# Tuning a nanobody against initiation factor IF-3

The surface our nanobody covers is one face of a helix, along with the neighbouring strands and loop, on translation initiation factor IF-3 from Lactobacillales. The helix offers both acidic and hydrophobic side chains.

Target sequence: MTHKEQPQQQQDLINDRIRAREVRLITDDGDQGIMPKAEAQAIADEQELDLVLVQANAKPPVAKIMDYGKLRIRLYTI

Starting nanobody: EVQLVESGGGLVQAGGSLRLSCVASGIGSSLERMAWYRQPPGNERDWVATIFGDRTVYADSVKGRFTVSRDNAKNTLYLQMNSLEPEDTATYYCWDYERQIWGQGTLVTVSS

The predicted pose of the binder on its target:
């Protein structure tokens, strides 16, 4: 028994692990449309945030920008 | 009716500079979320740079050499291209995310 509670899987759904060529980007301002993954990633990086797939099985996958790593750390360290 | 018109393209030698303009016309035009894309001869359209509010982001291939700016008083988006390389040869388009429209394009040819 190696785990009390497993964190949500993040590895294939975040940043450089995203394999899709294009994503649909959704922000607080709404649906920004379909764009190259590189463009969406640059927008997230400029804000020092993460690009996260929220609907990985959609065509193209749906992504949002959030501080997903810090949220996960907070849940574990408090 | 909103229209986008690019200009400023031409023939330039490697290492040179050009400034492209994208003029937005029509009632209700906005430059809040705009991008530059380019289409090399015989290839698909590639992302170059995006302006998103007061933020700008660039493709790795142009970072440090290209700069996007906006003059809202003139309804004009600019792309300053420095240290041009033959690989930058393409037709350059501006794109309006809100209205989902392209300009007609302006051709940039970079010779060695």
């Amino acid at each position: 028994m190696t785990h009390k509670e497993q964190p949500q899987q993040q590895q294939d759904l975040i940043n450089d692990r995203i394999r899709a060529r294009e994503v649909r980007l959704i922000t607080d301002d709404g649906d920004q449309g379909i764009m190259p993954k590189a463009e969406a990633q640059a927008i997230a990086d400029e804000q020092e945030l993460d690009l996260v797939l929220v609907q990985a099985n959609a065509k193209p996958p749906v992504a949002k920008i959030m501080d997903y790593g810090k949220l996960r750390i907070r849940l574990y360290t408090i | 009716e909103v229209q986008l018109v690019e200009s400023g393209g031409g023939l330039v030698q490697a290492g040179g500079s050009l400034r492209l303009s994208c003029v937005a016309s029509g009632i209700g035009s906005s430059l809040e979320r705009m991008a530059w894309y380019r289409q090399p001869p015989g290839n698909e359209r590639d992302w170059v740079a995006t302006i998103f509010g007061d933020r700008t982001v660039y493709a790795d291939s142009v970072k440090g050499r290209f700069t996007v700016s906006r003059d809202n008083a003139k309804n004009t988006l600019y792309l300053q291209m420095n240290s041009l390389e033959p690989e930058d040869t393409a037709t350059y388009y501006c794109w309006d995310y809100e209205r989902q429209i392209w300009g007609q394009g302006t051709l940039v040819t970079v010779s060695s």

Residues are numbered sequentially along each chain, with no antibody numbering scheme. Every structure and every change in binding here is predicted, and none is measured. Each trial edits the template, meaning the best nanobody so far, and is judged against it.

## 1. G28T and R33N

Both edits fall in CDR1, where G28 has no steady contact with the target and R33 hydrogen-bonds to target Q32. Which prediction would you expect: stronger binder, weaker binder or no change?

A weaker binder is predicted. T28 finds no lasting partner, and N33 only grazes Q32. The lost hydrogen bond is a plausible cause, though this pair cannot separate the edits.

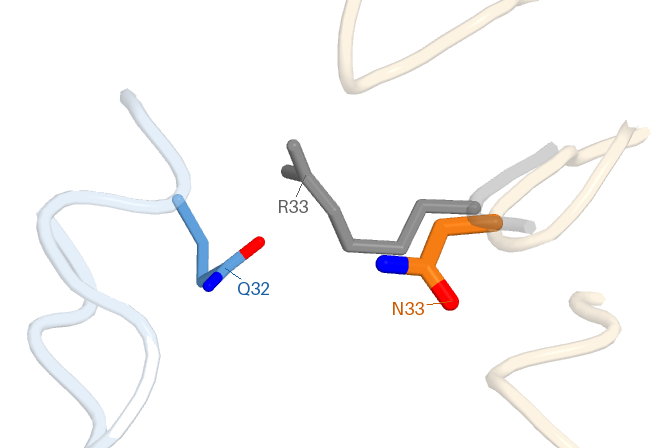
R33N beside target Q32, with the old side chain in gray, the new one in orange and the target in blue. Here and below, any dashes link polar atoms that lie close in one sampled model; some don't hold up in repeat predictions, and the text doesn't count them.

## 2. R33N

Now take R33N alone, shortening the arginine that bonds to target Q32. Does it enhance predicted binding?

No, it reduces predicted binding, even without G28T. N33 again just brushes Q32. Asparagine can form hydrogen bonds, but in this setting it seems to lack the reach.

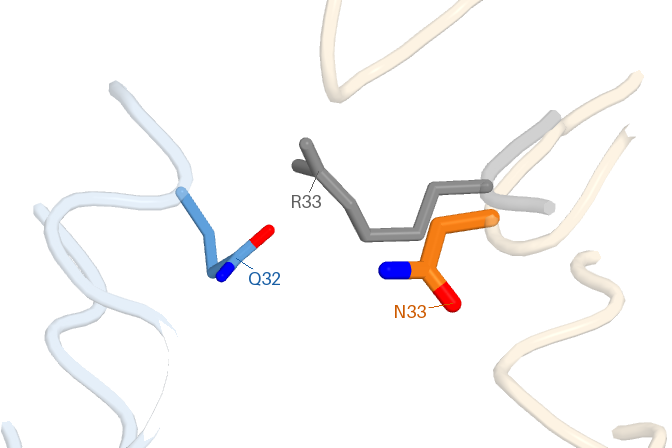
R33N and target Q32.

## 3. F52L

In CDR2, the ring of F52 rests against target Q32. Can you tell whether F52L gives the target a stronger partner in the model?

No, a roughly equivalent one, so the template stays. L52 leans on target I43 instead. One packing contact apparently pays for the other, suggesting that an aromatic ring is optional here.

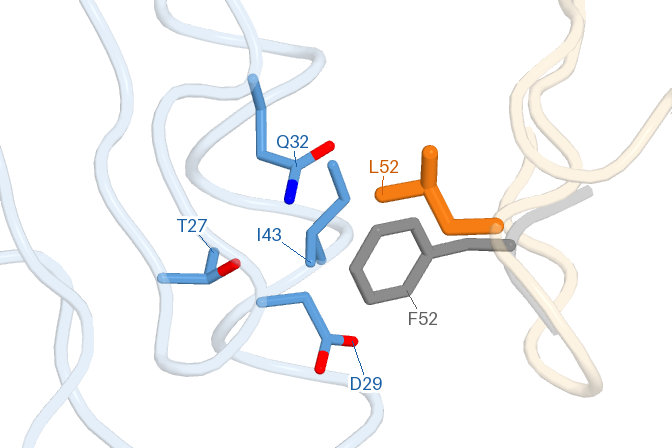
F52L among target T27, D29, Q32 and I43.

## 4. V57L

V57 in CDR2 sits against A42, I43 and E46 on the target helix. Where does V57L belong: stronger, weaker or unchanged?

It is predicted to be a far weaker binder, and the complex has no reliable arrangement. Leucine is hydrophobic too, but longer and branched differently, so the likely problem is shape.

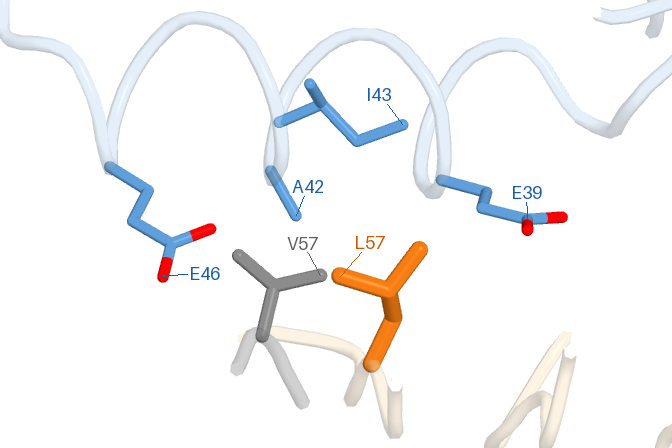
V57L beside target E39, A42, I43 and E46.

## 5. R33I

R33I puts a branched hydrocarbon in place of the CDR1 arginine that bonds to target Q32. Does this enhance binding?

No, predicted binding falls sharply, and the nanobody cannot be placed with confidence. Isoleucine has no polar group to offer the glutamine, which may explain the loss.

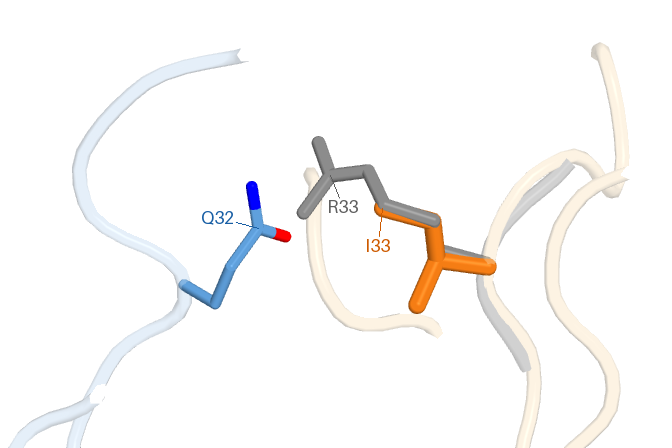
R33I near target Q32, with the variant laid onto the template's pose.

## 6. F52E and R55S

In CDR2, F52 touches target Q32, while R55 lies along target E46 and Q47 and forms a salt bridge with E46. Do F52E and R55S make a stronger partner?

No, a much weaker one is predicted, with no trustworthy binding geometry. The pair removes a positive charge and adds a negative one near an acidic surface. That is probably unfavorable, but neither edit can take the blame alone.

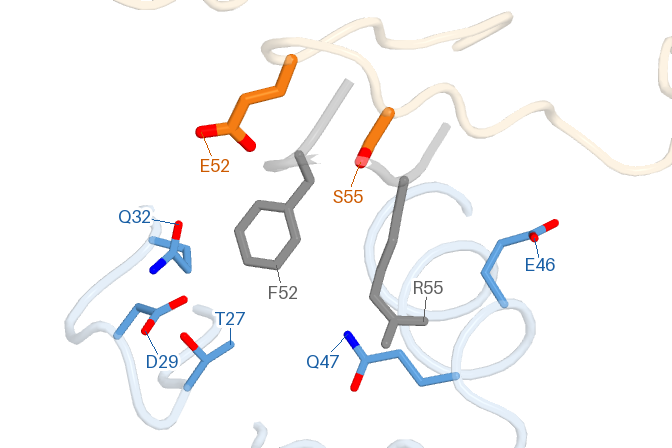
F52E and R55S with target T27, D29, Q32, E46 and Q47.

## 7. T50L

T50 in CDR2 hydrogen-bonds to E39 on the target helix. Is T50L stronger, weaker or no different?

Far weaker, by prediction, and the model settles on no dependable complex. Replacing a small hydroxyl-bearing side chain with a larger greasy one probably both crowds the carboxylate and deprives it of a partner.

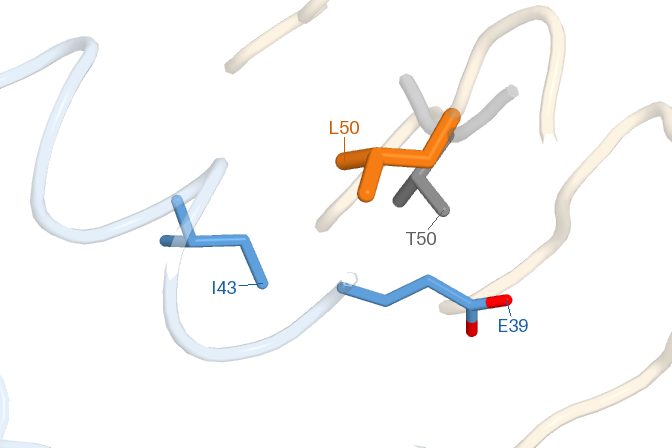
T50L beside target E39 and I43.

## 8. Y97V

Y97 in CDR3 also hydrogen-bonds to target E39. Does Y97V enhance binding?

No, modelled binding is reduced. V97 only skims target Q32, and a new contact between nanobody F52 and target I43 does not make up the difference. Short, nonpolar valine cannot bond to E39, which likely accounts for the decline.

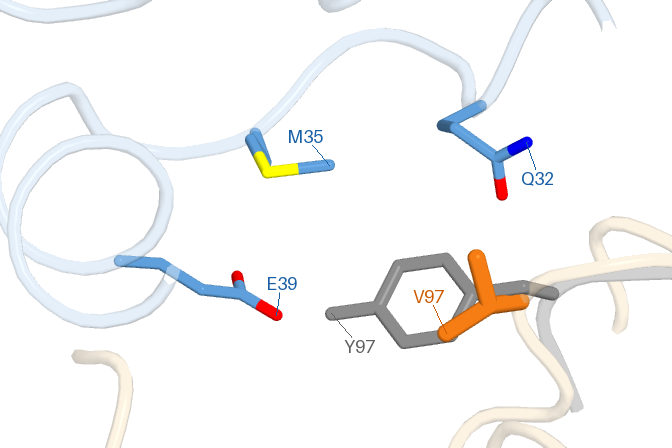
Y97V with target Q32, M35 and E39.

## 9. V57T

V57T keeps roughly the shape of the CDR2 valine lying against target A42, I43 and E46, but swaps a methyl for a hydroxyl. Does the target get a stronger partner?

No, the prediction is a weaker one. T57 hardly meets those helix residues. Nanobody Y37 loses its bond to target E39, and nanobody R55 loses its packing and salt bridge with target E46. In return, nanobody R33 bonds to the backbone of target Q32 and nanobody W47 meets target P36. Valine's nonpolar surface seems to help seat its neighbours.

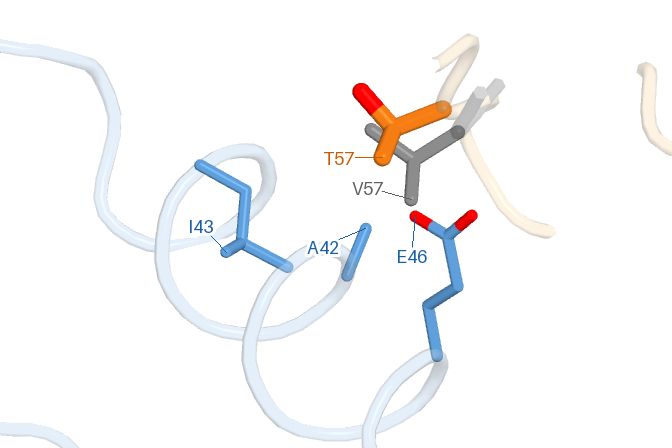
V57T against target A42, I43 and E46.

## 10. R33N and V57L

These edits together alter the CDR1 bond to target Q32 and the CDR2 contact with target A42, I43 and E46. How would you sort the pair: stronger, weaker or unchanged?

It is a far weaker binder in the prediction, with no credible placement. V57L alone did much the same, and R33N evidently offers no rescue.

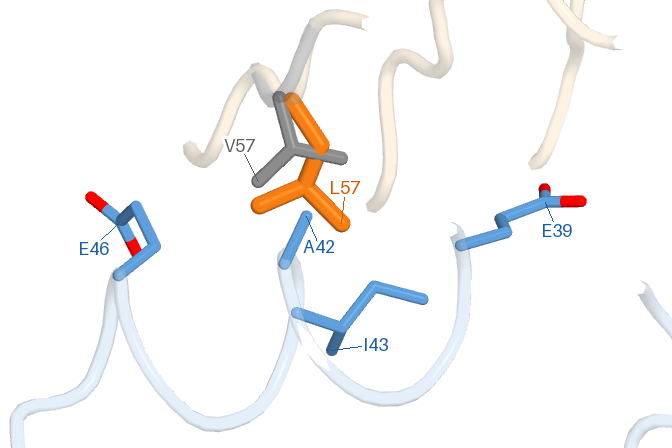
V57L near target E39, A42, I43 and E46, with the variant laid onto the template's pose.

## 11. R33L and Y97I

R33 in CDR1 bonds to target Q32, and Y97 in CDR3 to target E39. Does making both aliphatic, with R33L and Y97I, enhance binding?

No, computed binding drops steeply, leaving the pose uncertain. Neither new side chain can hydrogen-bond, a plausible reason, though their separate costs are unknown.

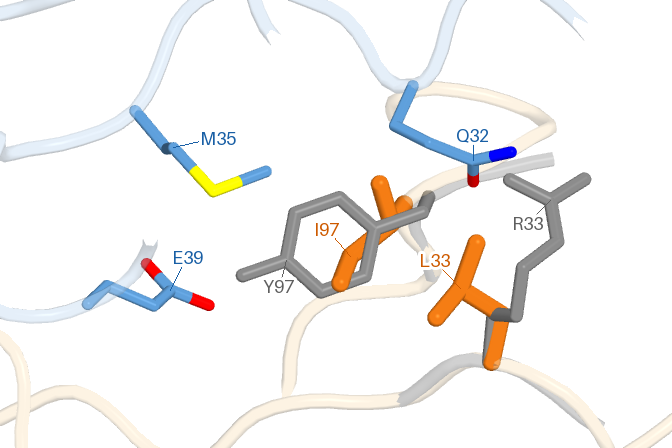
R33L and Y97I near target Q32, M35 and E39, with the variant laid onto the template's pose.

## 12. R33N and Y97H

Take the same positions, partners of target Q32 and E39, and try R33N with Y97H. Is this a stronger partner for the target?

Yes, a stronger one is predicted, and both edits enter the template. N33 now hydrogen-bonds to Q32. H97 keeps the bond to E39, adds a bond to the backbone of Q32 and rests on target M35. Nanobody T50 also gains packing against E39, and nanobody F52 against target I43.

Since R33N alone was unfavorable, histidine makes the difference in this background. Its compact ring, with two nitrogens, may link strand and helix while letting N33 come within reach. Y97H is not tested alone, so we cannot say whether it needs N33.

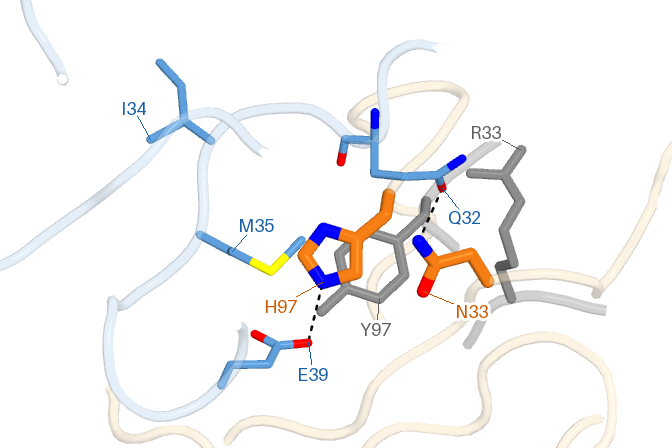
R33N and Y97H with target Q32, I34, M35 and E39.

## 13. R55I

R55 in CDR2 still lies along target E46 and Q47, with a salt bridge to E46. Does R55I count as stronger, weaker or unchanged?

Weaker, according to the model. I55 contacts target I43, E46 and Q47, but the salt bridge is gone and the nanobody shifts position. Hydrophobic contact appears to be a poor substitute for the charge pair.

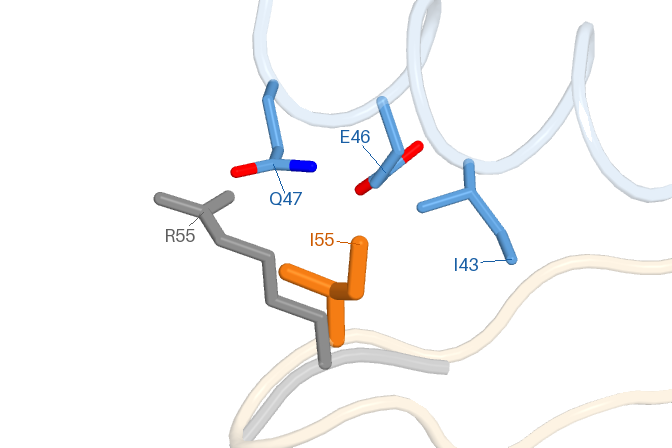
R55I beside target I43, E46 and Q47.

## 14. T56L

Next door in CDR2, T56 makes only glancing contact with target E46. Does T56L enhance binding?

No, predicted binding is essentially unaltered, and the template keeps threonine. L56 is just as marginal to E46, so this side chain probably contributes little to the interface.

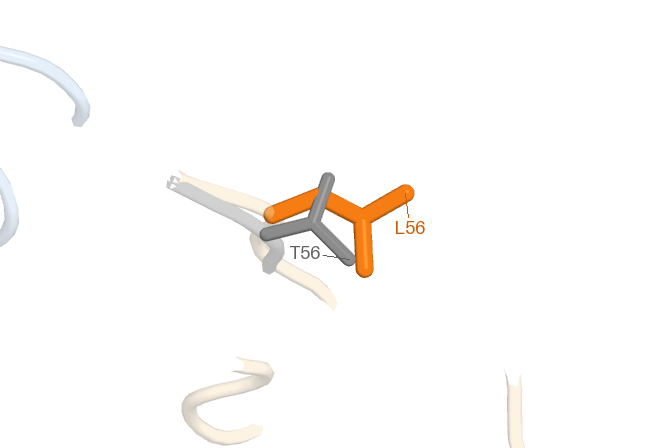
T56L, with no target residue close enough to be drawn.

## 15. T50I and F52Y

In CDR2, T50 bonds to and presses against target E39, while F52 now touches target T27, Q32 and I43. Would T50I with F52Y give the target a stronger partner?

No, a far weaker one is computed. I50 touches E39 and I43 without the hydrogen bond, and Y52 keeps Q32 and I43 but loses T27. Nanobody Y37, W47 and R55 lose packing against target P36, E39 and E46 respectively, although nanobody Q100 gains a bond to the backbone of target I34. The result of T50L makes position 50 the natural suspect, but F52Y may contribute.

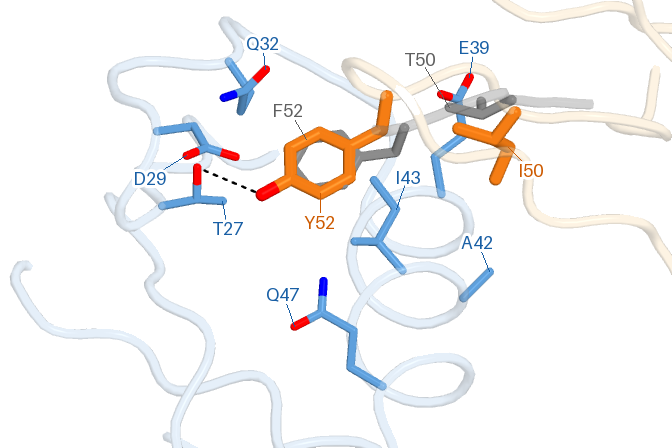
T50I and F52Y among target T27, D29, Q32, E39, A42, I43 and Q47.

## 16. F52S and V57S

Between them, CDR2 residues F52 and V57 cover target T27, Q32, A42, I43 and E46. With F52S and V57S, is the binder stronger, weaker or the same?

Far weaker is the prediction, and no convincing complex emerges. Small polar serines probably leave the hydrophobic patch around I43 uncovered, though we cannot divide the effect between them.

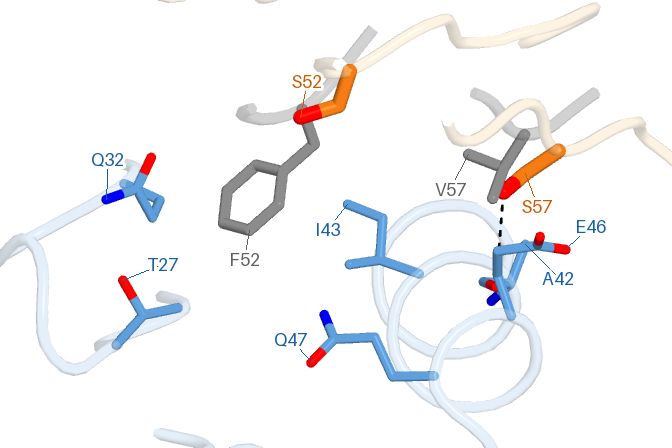
F52S and V57S with target T27, Q32, A42, I43, E46 and Q47.

## 17. S30G

S30 in CDR1 has no lasting contact with the target. Does S30G enhance binding?

Yes, it enhances predicted binding and joins the template. G30 has no steady contact either, but nanobody Q100 in CDR3 now rests against target G33. Glycine may let the loop relax, although the contacts do not really explain the gain.

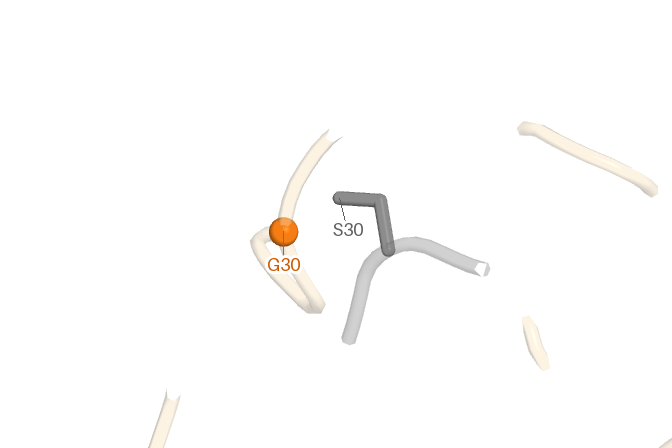
S30G, with no target residue near enough to be shown.

## The resulting design

The best design overall carries S30G, R33N and Y97H. It is predicted to bind far better than the starting nanobody, with moderate confidence in the modelled interface.

Final nanobody: EVQLVESGGGLVQAGGSLRLSCVASGIGSGLENMAWYRQPPGNERDWVATIFGDRTVYADSVKGRFTVSRDNAKNTLYLQMNSLEPEDTATYYCWDHERQIWGQGTLVTVSS

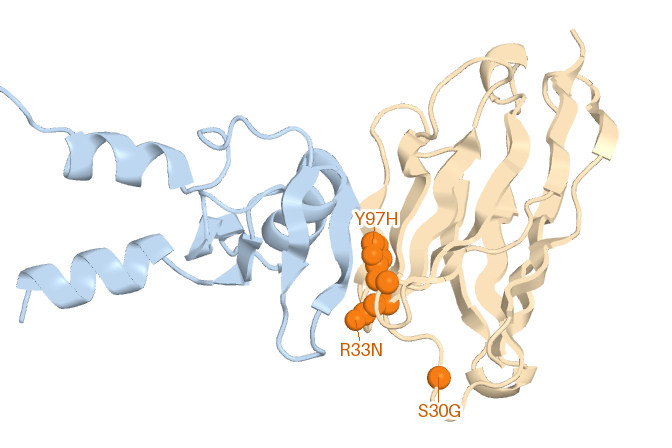
The whole final complex, with the target in pale blue, the nanobody in pale orange and the side chains that differ from the start as orange spheres.

## What this target wants from a binder

The predictions favor hydrogen-bond donors around target E39, supplied by nanobody Y37, T50 and H97. Position 50 does best small and polar. At 97, histidine also reaches target Q32 and M35. Alongside it, nanobody N33 bonds to target D29 and Q32, although with tyrosine at 97, arginine is preferred at 33.

Along the helix, the predictions favor fitted hydrophobic contacts and a charge pair. Nanobody V57 suits target A42 and I43, position 52 accepts phenylalanine or leucine, and R55 pairs with target E46. Framework residues Y37 and W47 cover target P36, A38, E39 and A42, though neither is varied here. Away from the interface, glycine is favored at nanobody position 30.

The changes to avoid, by these predictions, are aliphatic side chains at nanobody positions 33, 50 and 97, a longer or more polar residue at 57, and loss of the positive charge at 55. Added negative charge also deserves caution on this acidic face, where nanobody E98 already sits close to target D29.